Side-chain swaps in a nanobody against an FeS cluster biogenesis protein

Our target was an FeS cluster biogenesis domain-containing protein from Gammaproteobacteria.

Target sequence: MITISPRAAEQIRFSAKQSNAENMSLRIAAKVAIDESIEYGLGFDEEKEGDLKFTIEGINILIAPSSAEHLHGAHLDFVELEPGNANFIFQNPNDPNYKPPKEDDEQE

Starting nanobody: QVQLQESGGGLVQPGGSLRLSCAASGFTVGNNKMYWVRQAPEKGLEWVSTINPGDGDTYYKDSVKGRFTVSRDNAKNTLYLQMNSLKPEDAAQYYCAALISVGLFPVTYRGQGTQVTVSS

The two are predicted to dock like this:
Amino acid sequence: MITISPRAAEQIRFSAKQSNAENMSLRIAAKVAIDESIEYGLGFDEEKEGDLKFTIEGINILIAPSSAEHLHGAHLDFVELEPGNANFIFQNPNDPNYKPPKEDDEQE
Amino acid sequence: QVQLQESGGGLVQPGGSLRLSCAASGFTVGNNKMYWVRQAPEKGLEWVSTINPGDGDTYYKDSVKGRFTVSRDNAKNTLYLQMNSLKPEDAAQYYCAALISVGLFPVTYRGQGTQVTVSS
């Protein structure tokens, strides 16, 4: 199942507060594009019929069934790749465009 | 939908040059912040260069300033990295990355990378 880092969860809570969305859940979406890459969605949303529901790092998560198989084993992190600018990134073994660092052996 | 495909890596001698390309689809390169990052064996990801959307302001890691130039061709929807005066420490897998808003959140997308090897 998907995981969320503590740093990502902190940023999600901050964003929810700034957007007056603290009573909403985080929707994580994924679909396979024509080129077989993963197209992600991330936003605050209300529950819809059929959603899978989780609580991870204190964040209420909504995942549509069609997204769930593409997010299995995925990790949502919040990292500072450019100095001074942290942003979300998906580390998803189901994504053919993702190559984890060499010391990460979760795929084996 | 979002796809990033790097190319142009290879083997060069110290002092040599390479031009990396990143063909993008599913979004417009000129409308999004684009990055080059790299990863040497057994090292973490390292930021190299940024080009901002719109006016195209560019930024570089100090160790590559004056040697590397990031650019884009909006008509071809392609990002480039011109690498001159290459050094052994520049050897790495180079990744193209894009910051794309997905709903309320900017999310980083990254390609599979292209290998740059500098023989010393």

Every structure and binding outcome here was predicted by computer, and none was measured.

The first step was the double swap Pro106Tyr/Tyr109Gly in the nanobody's CDR3, with residues numbered sequentially along each chain, and the modelled interaction got weaker. Pro106 had only grazed the target's Asn87 and Phe88, while Tyr109 had rested against the target's Tyr40. The variant could not be placed reliably, so its contacts were unknown. Losing a ring contact or loosening the loop could have hurt, but the two swaps could not be judged separately. The starting sequence remained the working design.

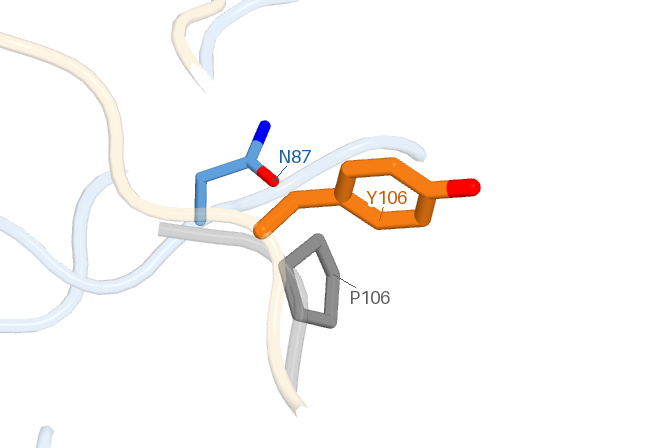
The nanobody's Pro106Tyr swap near target Asn87, with the old side chain in gray, the new one in orange and the target in blue. Here and below, any dashes link polar atoms that lie close in one sampled model; the description keeps to bonds found in a majority of the models.

Next came Tyr109Asn by itself, which weakened the modelled interaction. No dependable binding geometry emerged. Asparagine is smaller and more polar than tyrosine, so it was probably a poor substitute beside the aromatic ring of the target's Tyr40.

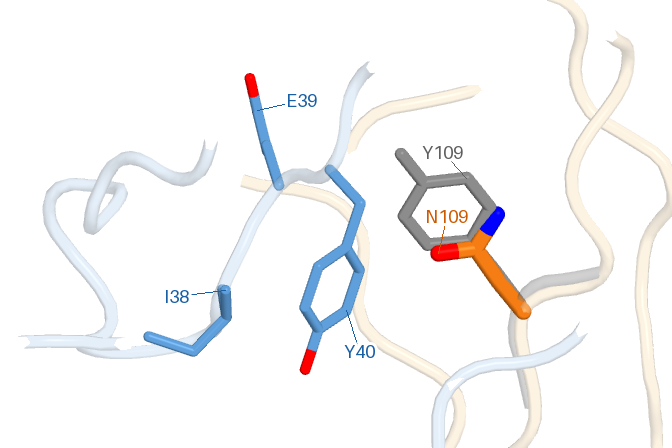
Tyr109Asn beside target Ile38, Glu39 and Tyr40.

With Lys33Ser, in CDR1, the modelled interaction became weaker. Lys33 had formed a salt bridge with Glu82, in a loop of the target. Serine has neither the positive charge nor the reach of lysine, so loss of that pairing was the likely cause, although the variant's position on the target was uncertain.

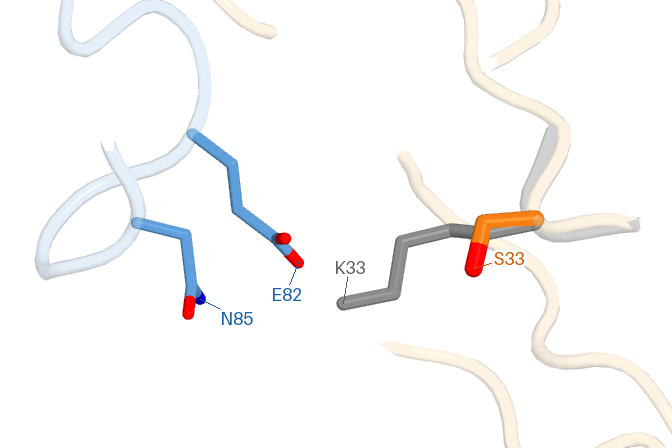
Lys33Ser, overlaid on the working design's pose, with target Glu82 and Asn85.

Two residues along, Tyr35Lys gave a weaker modelled interaction. The tyrosine had lain against the same target residue, Glu82, and the lysine variant found no convincing fit. You might expect another positive charge to be welcome near a glutamate, but here it apparently could not make up for the broad surface of the ring.

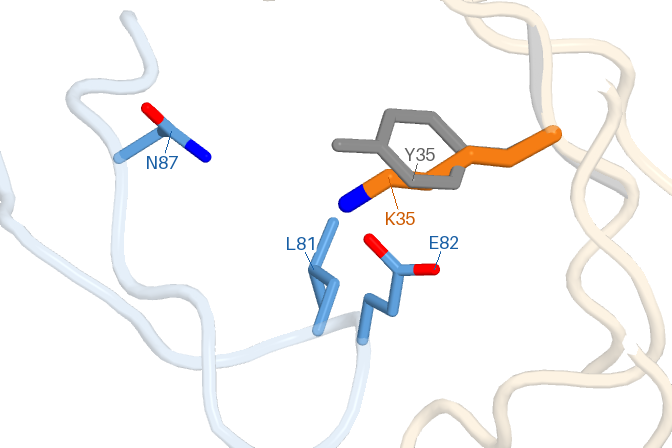
Tyr35Lys, superimposed on the working design's pose, with target Leu81, Glu82 and Asn87.

The following step put Tyr35Ser at that position, and the modelled interaction weakened. Again the complex was too uncertain to read. Serine retained a hydroxyl group but lacked the ring that had met the target's Glu82. Together with the lysine result, this suggested that the tyrosine's size and shape were what mattered.

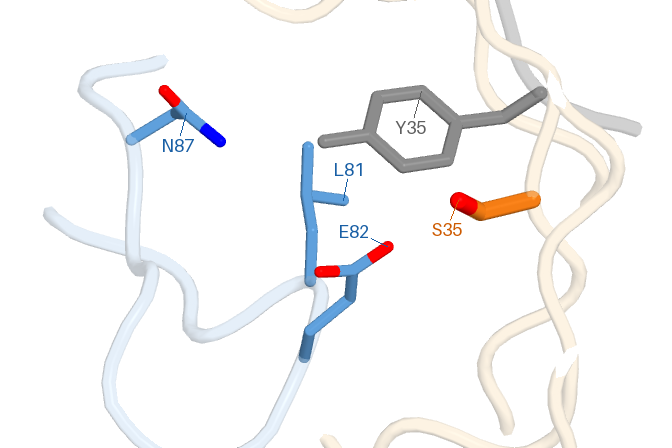
Tyr35Ser near target Leu81, Glu82 and Asn87.

Back in CDR3, Thr108Met left the modelled interaction weaker. Thr108 had made a backbone-to-backbone hydrogen bond with the target's Phe88 and had touched its neighbour Ile89. There was no trustworthy structure for the variant, so I can only suggest that a long, flexible methionine settled poorly where the two backbones met.

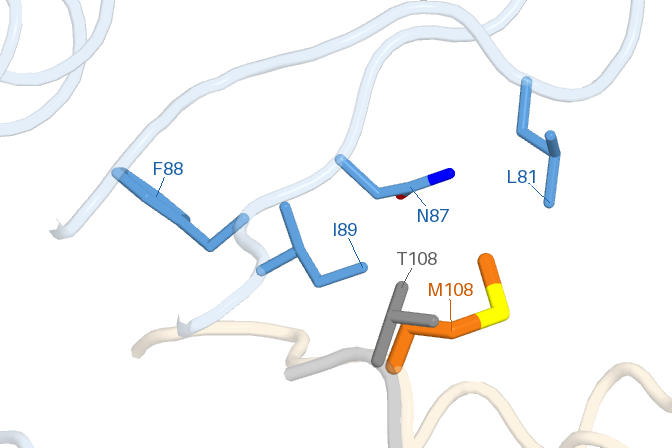
Thr108Met among target Leu81, Asn87, Phe88 and Ile89.

In CDR2, the swap Thr50His made the modelled interaction weaker. Thr50 had both pressed against the target's Glu82 and hydrogen-bonded to it. Histidine can form hydrogen bonds too, but its ring is bulkier and holds its polar atoms elsewhere. It may not have suited that spacing, though the variant gave no reliable arrangement to check.

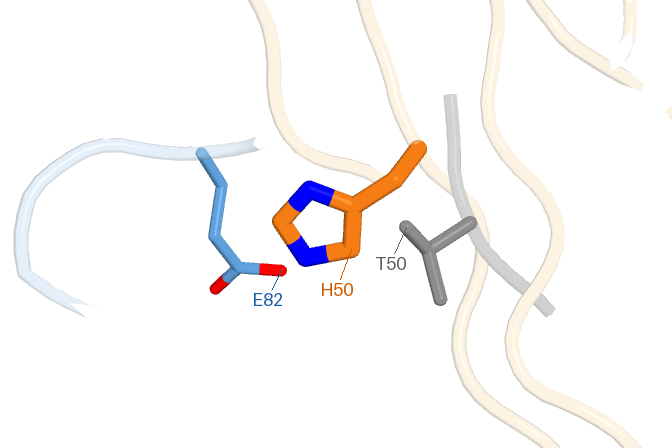
Thr50His next to target Glu82.

Then came Thr108Leu, and the modelled interaction got stronger. Leucine kept the backbone hydrogen bond to the target's Phe88 and the contact with Ile89, and also reached the target's Leu81 and Asn87. Next door, the nanobody's Tyr109 lost contact with target Tyr40. A branched, nonpolar side chain plausibly filled the space between target Leu81 and Ile89 better than threonine, with less flexibility to give up than methionine. This variant became the working design.

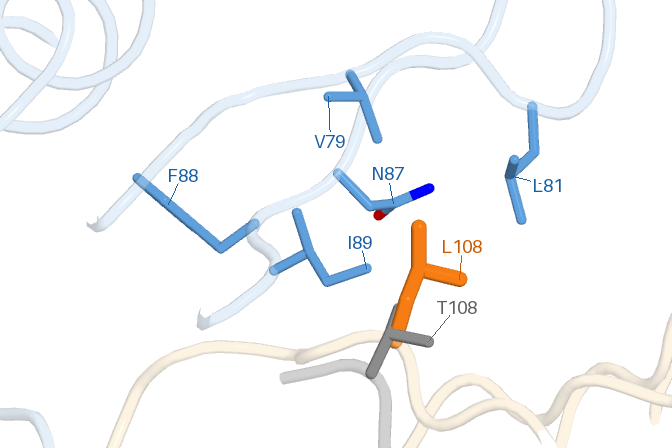
Thr108Leu among target Val79, Leu81, Asn87, Phe88 and Ile89.

On that background, Ser101Pro in CDR3 strengthened the modelled interaction. Neither serine nor proline touched the target consistently, so the contacts did not explain the gain. Proline restricts the backbone and might have helped hold the loop in a suitable shape. The swap joined Leu108 in the working design.

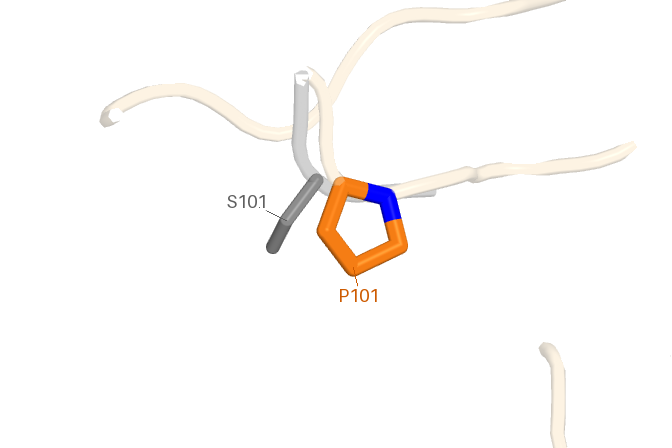
Ser101Pro, with no target residue near enough to be drawn.

The next swap was Thr50Asn, and the modelled interaction became much weaker. Where threonine had sat against the target's Glu82 and hydrogen-bonded to it, asparagine hardly made contact. The nanobody's Gln1 also came away from target Ala33. Both histidine and asparagine had now done worse here, which suggested that polarity was not enough and that the placement of threonine's hydroxyl mattered.

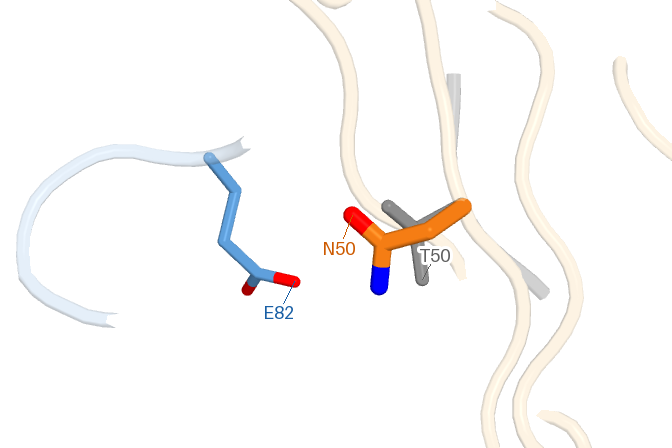
Thr50Asn next to target Glu82.

Asn32His/Leu104Ile changed CDR1 and CDR3 together and produced a stronger modelled interaction. Position 32 had no persistent contact with the target before or after. Ile104 stayed against the target's Phe44, as leucine had, but lacked leucine's backbone hydrogen bond to target Leu42. Elsewhere, the nanobody's Phe105 picked up contact with target Leu26, and its Gln3 lost a hydrogen bond to target Asp35.

Better nonpolar packing may have outweighed the lost hydrogen bonds, but neither swap was tried alone, so neither could take the credit. Both were carried into the working design.

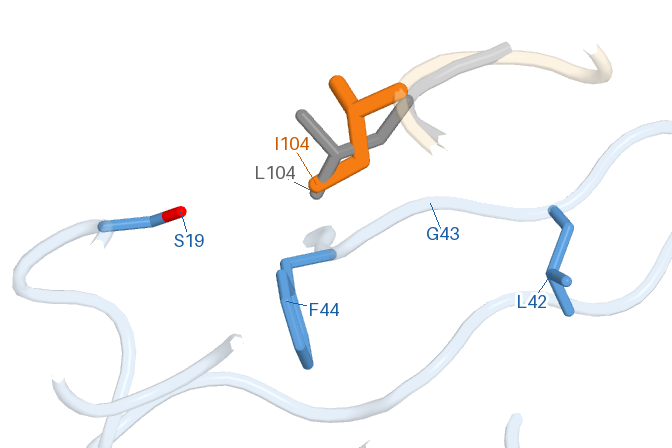
Leu104Ile with target Ser19, Leu42, Gly43 and Phe44.

After Gly103Ile/Phe105Asn, both in CDR3, the modelled interaction was far weaker. Gly103 had merely brushed the target's Leu42, but Phe105 had nestled among target Ser15, Leu26, Leu42, Phe44 and Phe88. The variant had no well-defined place on the target. A small polar amide would be a poor match for that largely hydrophobic pocket, though added bulk at position 103 could also have contributed.

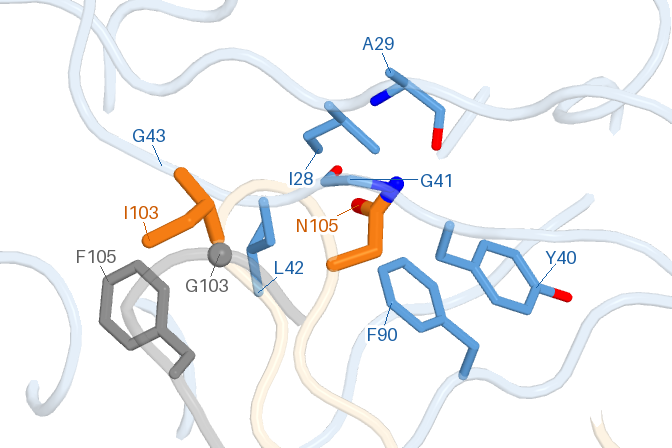
Gly103Ile/Phe105Asn, overlaid on the working design's pose, with target residues including Tyr40, Gly41, Leu42 and Phe90.

Val107Ile added a single carbon to CDR3, and the modelled interaction got weaker. Isoleucine lay against the target's Phe88 and Phe90, just as valine had, but contacts changed around it. The nanobody's Phe105 gained target Gly43 and its Gln112 gained target Asn97, while its Val2 lost a backbone hydrogen bond to that asparagine and its Val102 left target Tyr40. Perhaps valine already filled the available space, and the extra carbon nudged the rest of the interface.

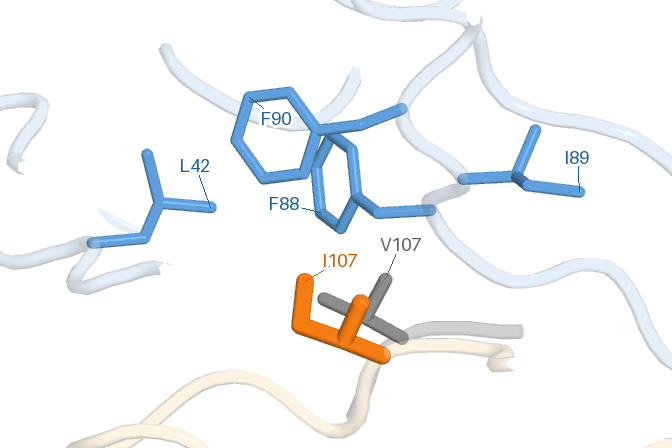
Val107Ile beside target Leu42, Phe88, Ile89 and Phe90.

With Leu108Trp, the modelled interaction weakened sharply. Tryptophan kept leucine's partners, reached the target's Asn85 and hydrogen-bonded to the backbone of target Val79. The nanobody's Tyr35 also gained hydrogen bonds to target Glu82 and Asn85, and its Pro106 met target Asn87. Its Tyr109, which by then was back against target Tyr40 in the working design, lost that contact.

Notice that these mostly added contacts did not account for so large a drop. The big ring may have been accommodated only with strain, and a longer list of contacts was no guarantee of better predicted binding.

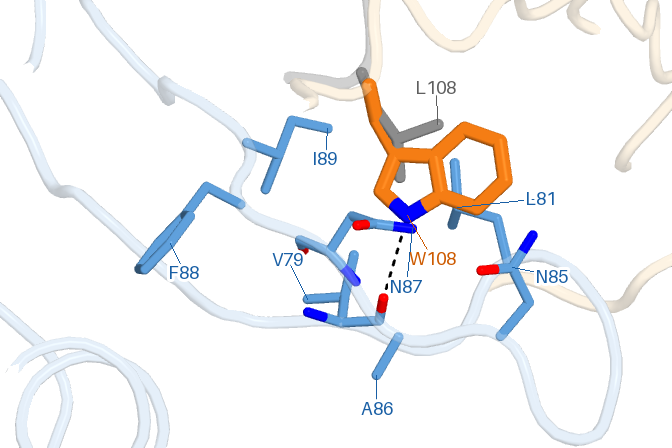
Leu108Trp among target residues including Val79, Leu81, Asn85, Asn87, Phe88 and Ile89.

The swap Gly103Tyr led to a much weaker modelled interaction. Glycine had scarcely touched the target's Leu42, whereas tyrosine leaned on both Gly41 and Leu42. The nanobody gained a hydrogen bond from Gln3 to target Asp35 and a contact from Gln112 to target Asn97. However, its Val102 and Tyr109 both left target Tyr40, and its Val2 lost the backbone hydrogen bond to target Asn97. My reading is that glycine's small size or backbone freedom let the surrounding loop sit properly.

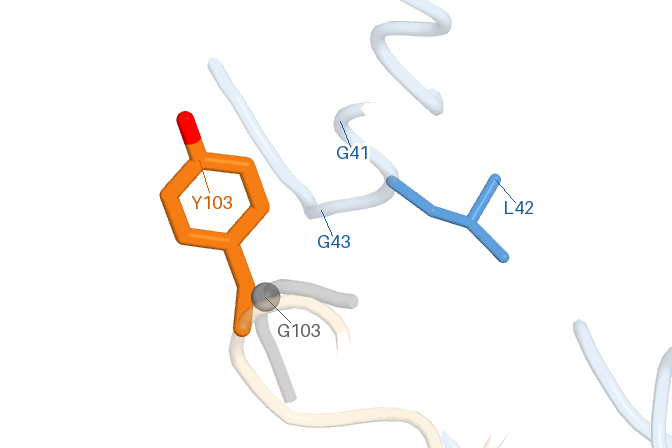
Gly103Tyr alongside target Gly41, Leu42 and Gly43.

Leu108Val/Tyr109Ile left the modelled interaction essentially unchanged. Valine held on to the target's Leu81 and Ile89 and the backbone bond with Phe88, but no longer reached Asn87. Ile109 gave up target Tyr40 and found no lasting partner. The nanobody also lost the Val2 bond to target Asn97, along with the Tyr35 contact and Thr50 hydrogen bond to target Glu82.

The contacts did not explain why these losses cost so little, and one swap might have offset the other. Still, tyrosine at 109 was evidently dispensable in this combination. The working design kept Leu108 and Tyr109.

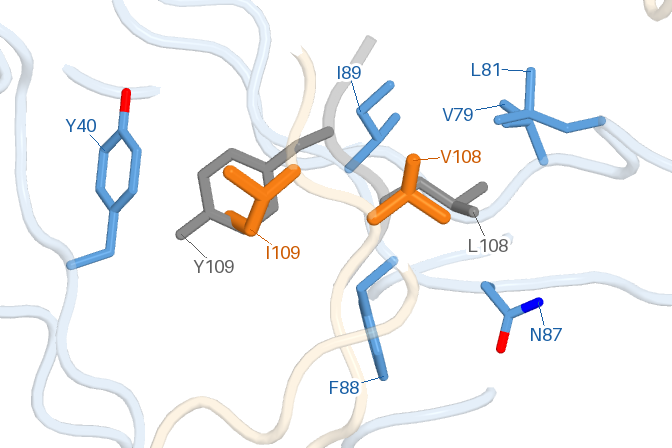
Leu108Val/Tyr109Ile with target Tyr40, Val79, Leu81, Asn87, Phe88 and Ile89.

When Tyr35Ser/Phe105Ile was tried, the modelled interaction got far weaker. The pair removed one ring from beside the target's Glu82 and another from the pocket lined by target Leu26, Leu42, Phe44 and Phe88, and no credible complex resulted. Isoleucine is hydrophobic but may have been too short to fill that pocket. Since Tyr35Ser alone had already hurt the starting design, the blame could not be assigned wholly to position 105.

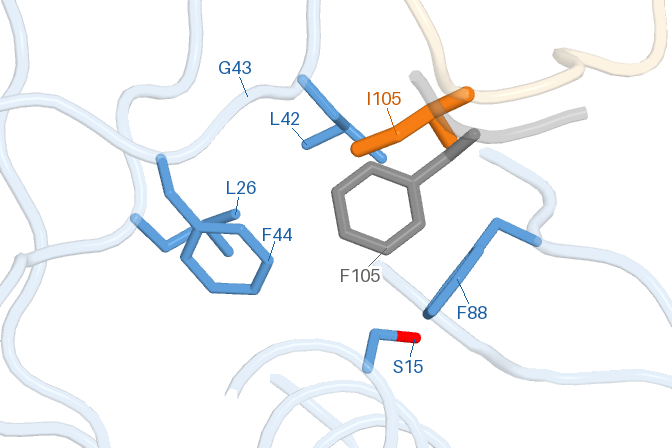
Phe105Ile among target Ser15, Leu26, Leu42, Gly43, Phe44 and Phe88.

Leu99Gln/Phe105Asp, both in CDR3, greatly weakened the modelled interaction. Leu99 had rested on the target's Asn87, and Phe105 had occupied the hydrophobic pocket. Where the new side chains would sit remained unresolved. Burying aspartate's charge among nonpolar residues would be expected to cost a great deal, although its effect could not be separated from that of the glutamine.

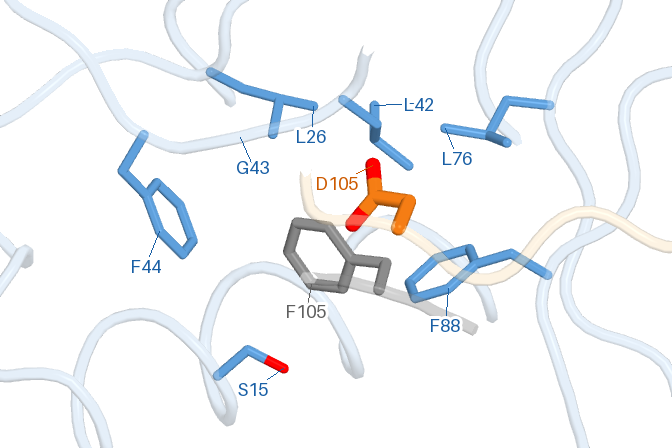
Phe105Asp, superimposed on the working design's pose, with target residues including Ser15, Leu26, Leu42, Phe44 and Phe88.

The best design of the series therefore carried Asn32His/Ser101Pro/Leu104Ile/Thr108Leu. Its modelled interaction was far stronger than that of the starting nanobody, and its interface was predicted with moderate confidence.

Final nanobody: QVQLQESGGGLVQPGGSLRLSCAASGFTVGNHKMYWVRQAPEKGLEWVSTINPGDGDTYYKDSVKGRFTVSRDNAKNTLYLQMNSLKPEDAAQYYCAALIPVGIFPVLYRGQGTQVTVSS

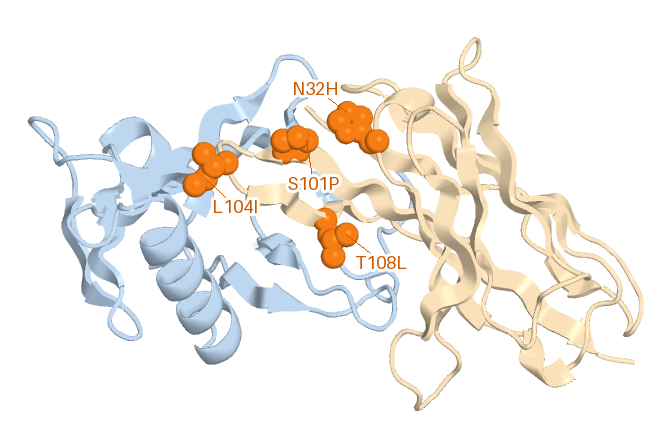
The whole final complex, with the target in pale blue, the nanobody in pale orange and the side chains that differ from the start as orange spheres.

So what did this target want from a binder? The predictions favored a largely hydrophobic CDR3 laid across the target's strands. The nanobody's Phe105 sat among target Leu26, Leu42, Phe44 and Phe88, and every variant that replaced it did far worse, though always alongside a second swap. Valine was preferred to isoleucine at 107, against target Phe88 and Phe90. At 108, where the backbone paired with target Phe88, the preference was for a moderately sized, branched, nonpolar side chain touching target Leu81 and Ile89: leucine, with valine tolerated in one double swap. The nanobody's Val102 and Ile104 extended this surface to target Tyr40 and Phe44, in a loop that did best with proline at 101 and glycine at 103.

Around the target's Glu82, the predictions favored a binder with lysine at 33 for the salt bridge, tyrosine at 35 for packing and threonine at 50 for a compact hydrogen-bonding partner, while the framework's Trp47, never varied, covered the same target loop. They argued against trading those side chains for others that were merely polar or charged, against asparagine at 109, and against giving up the ring at 105. They also discouraged methionine or tryptophan at 108 and extra bulk at 103 or 107, even where a larger side chain brought new contacts.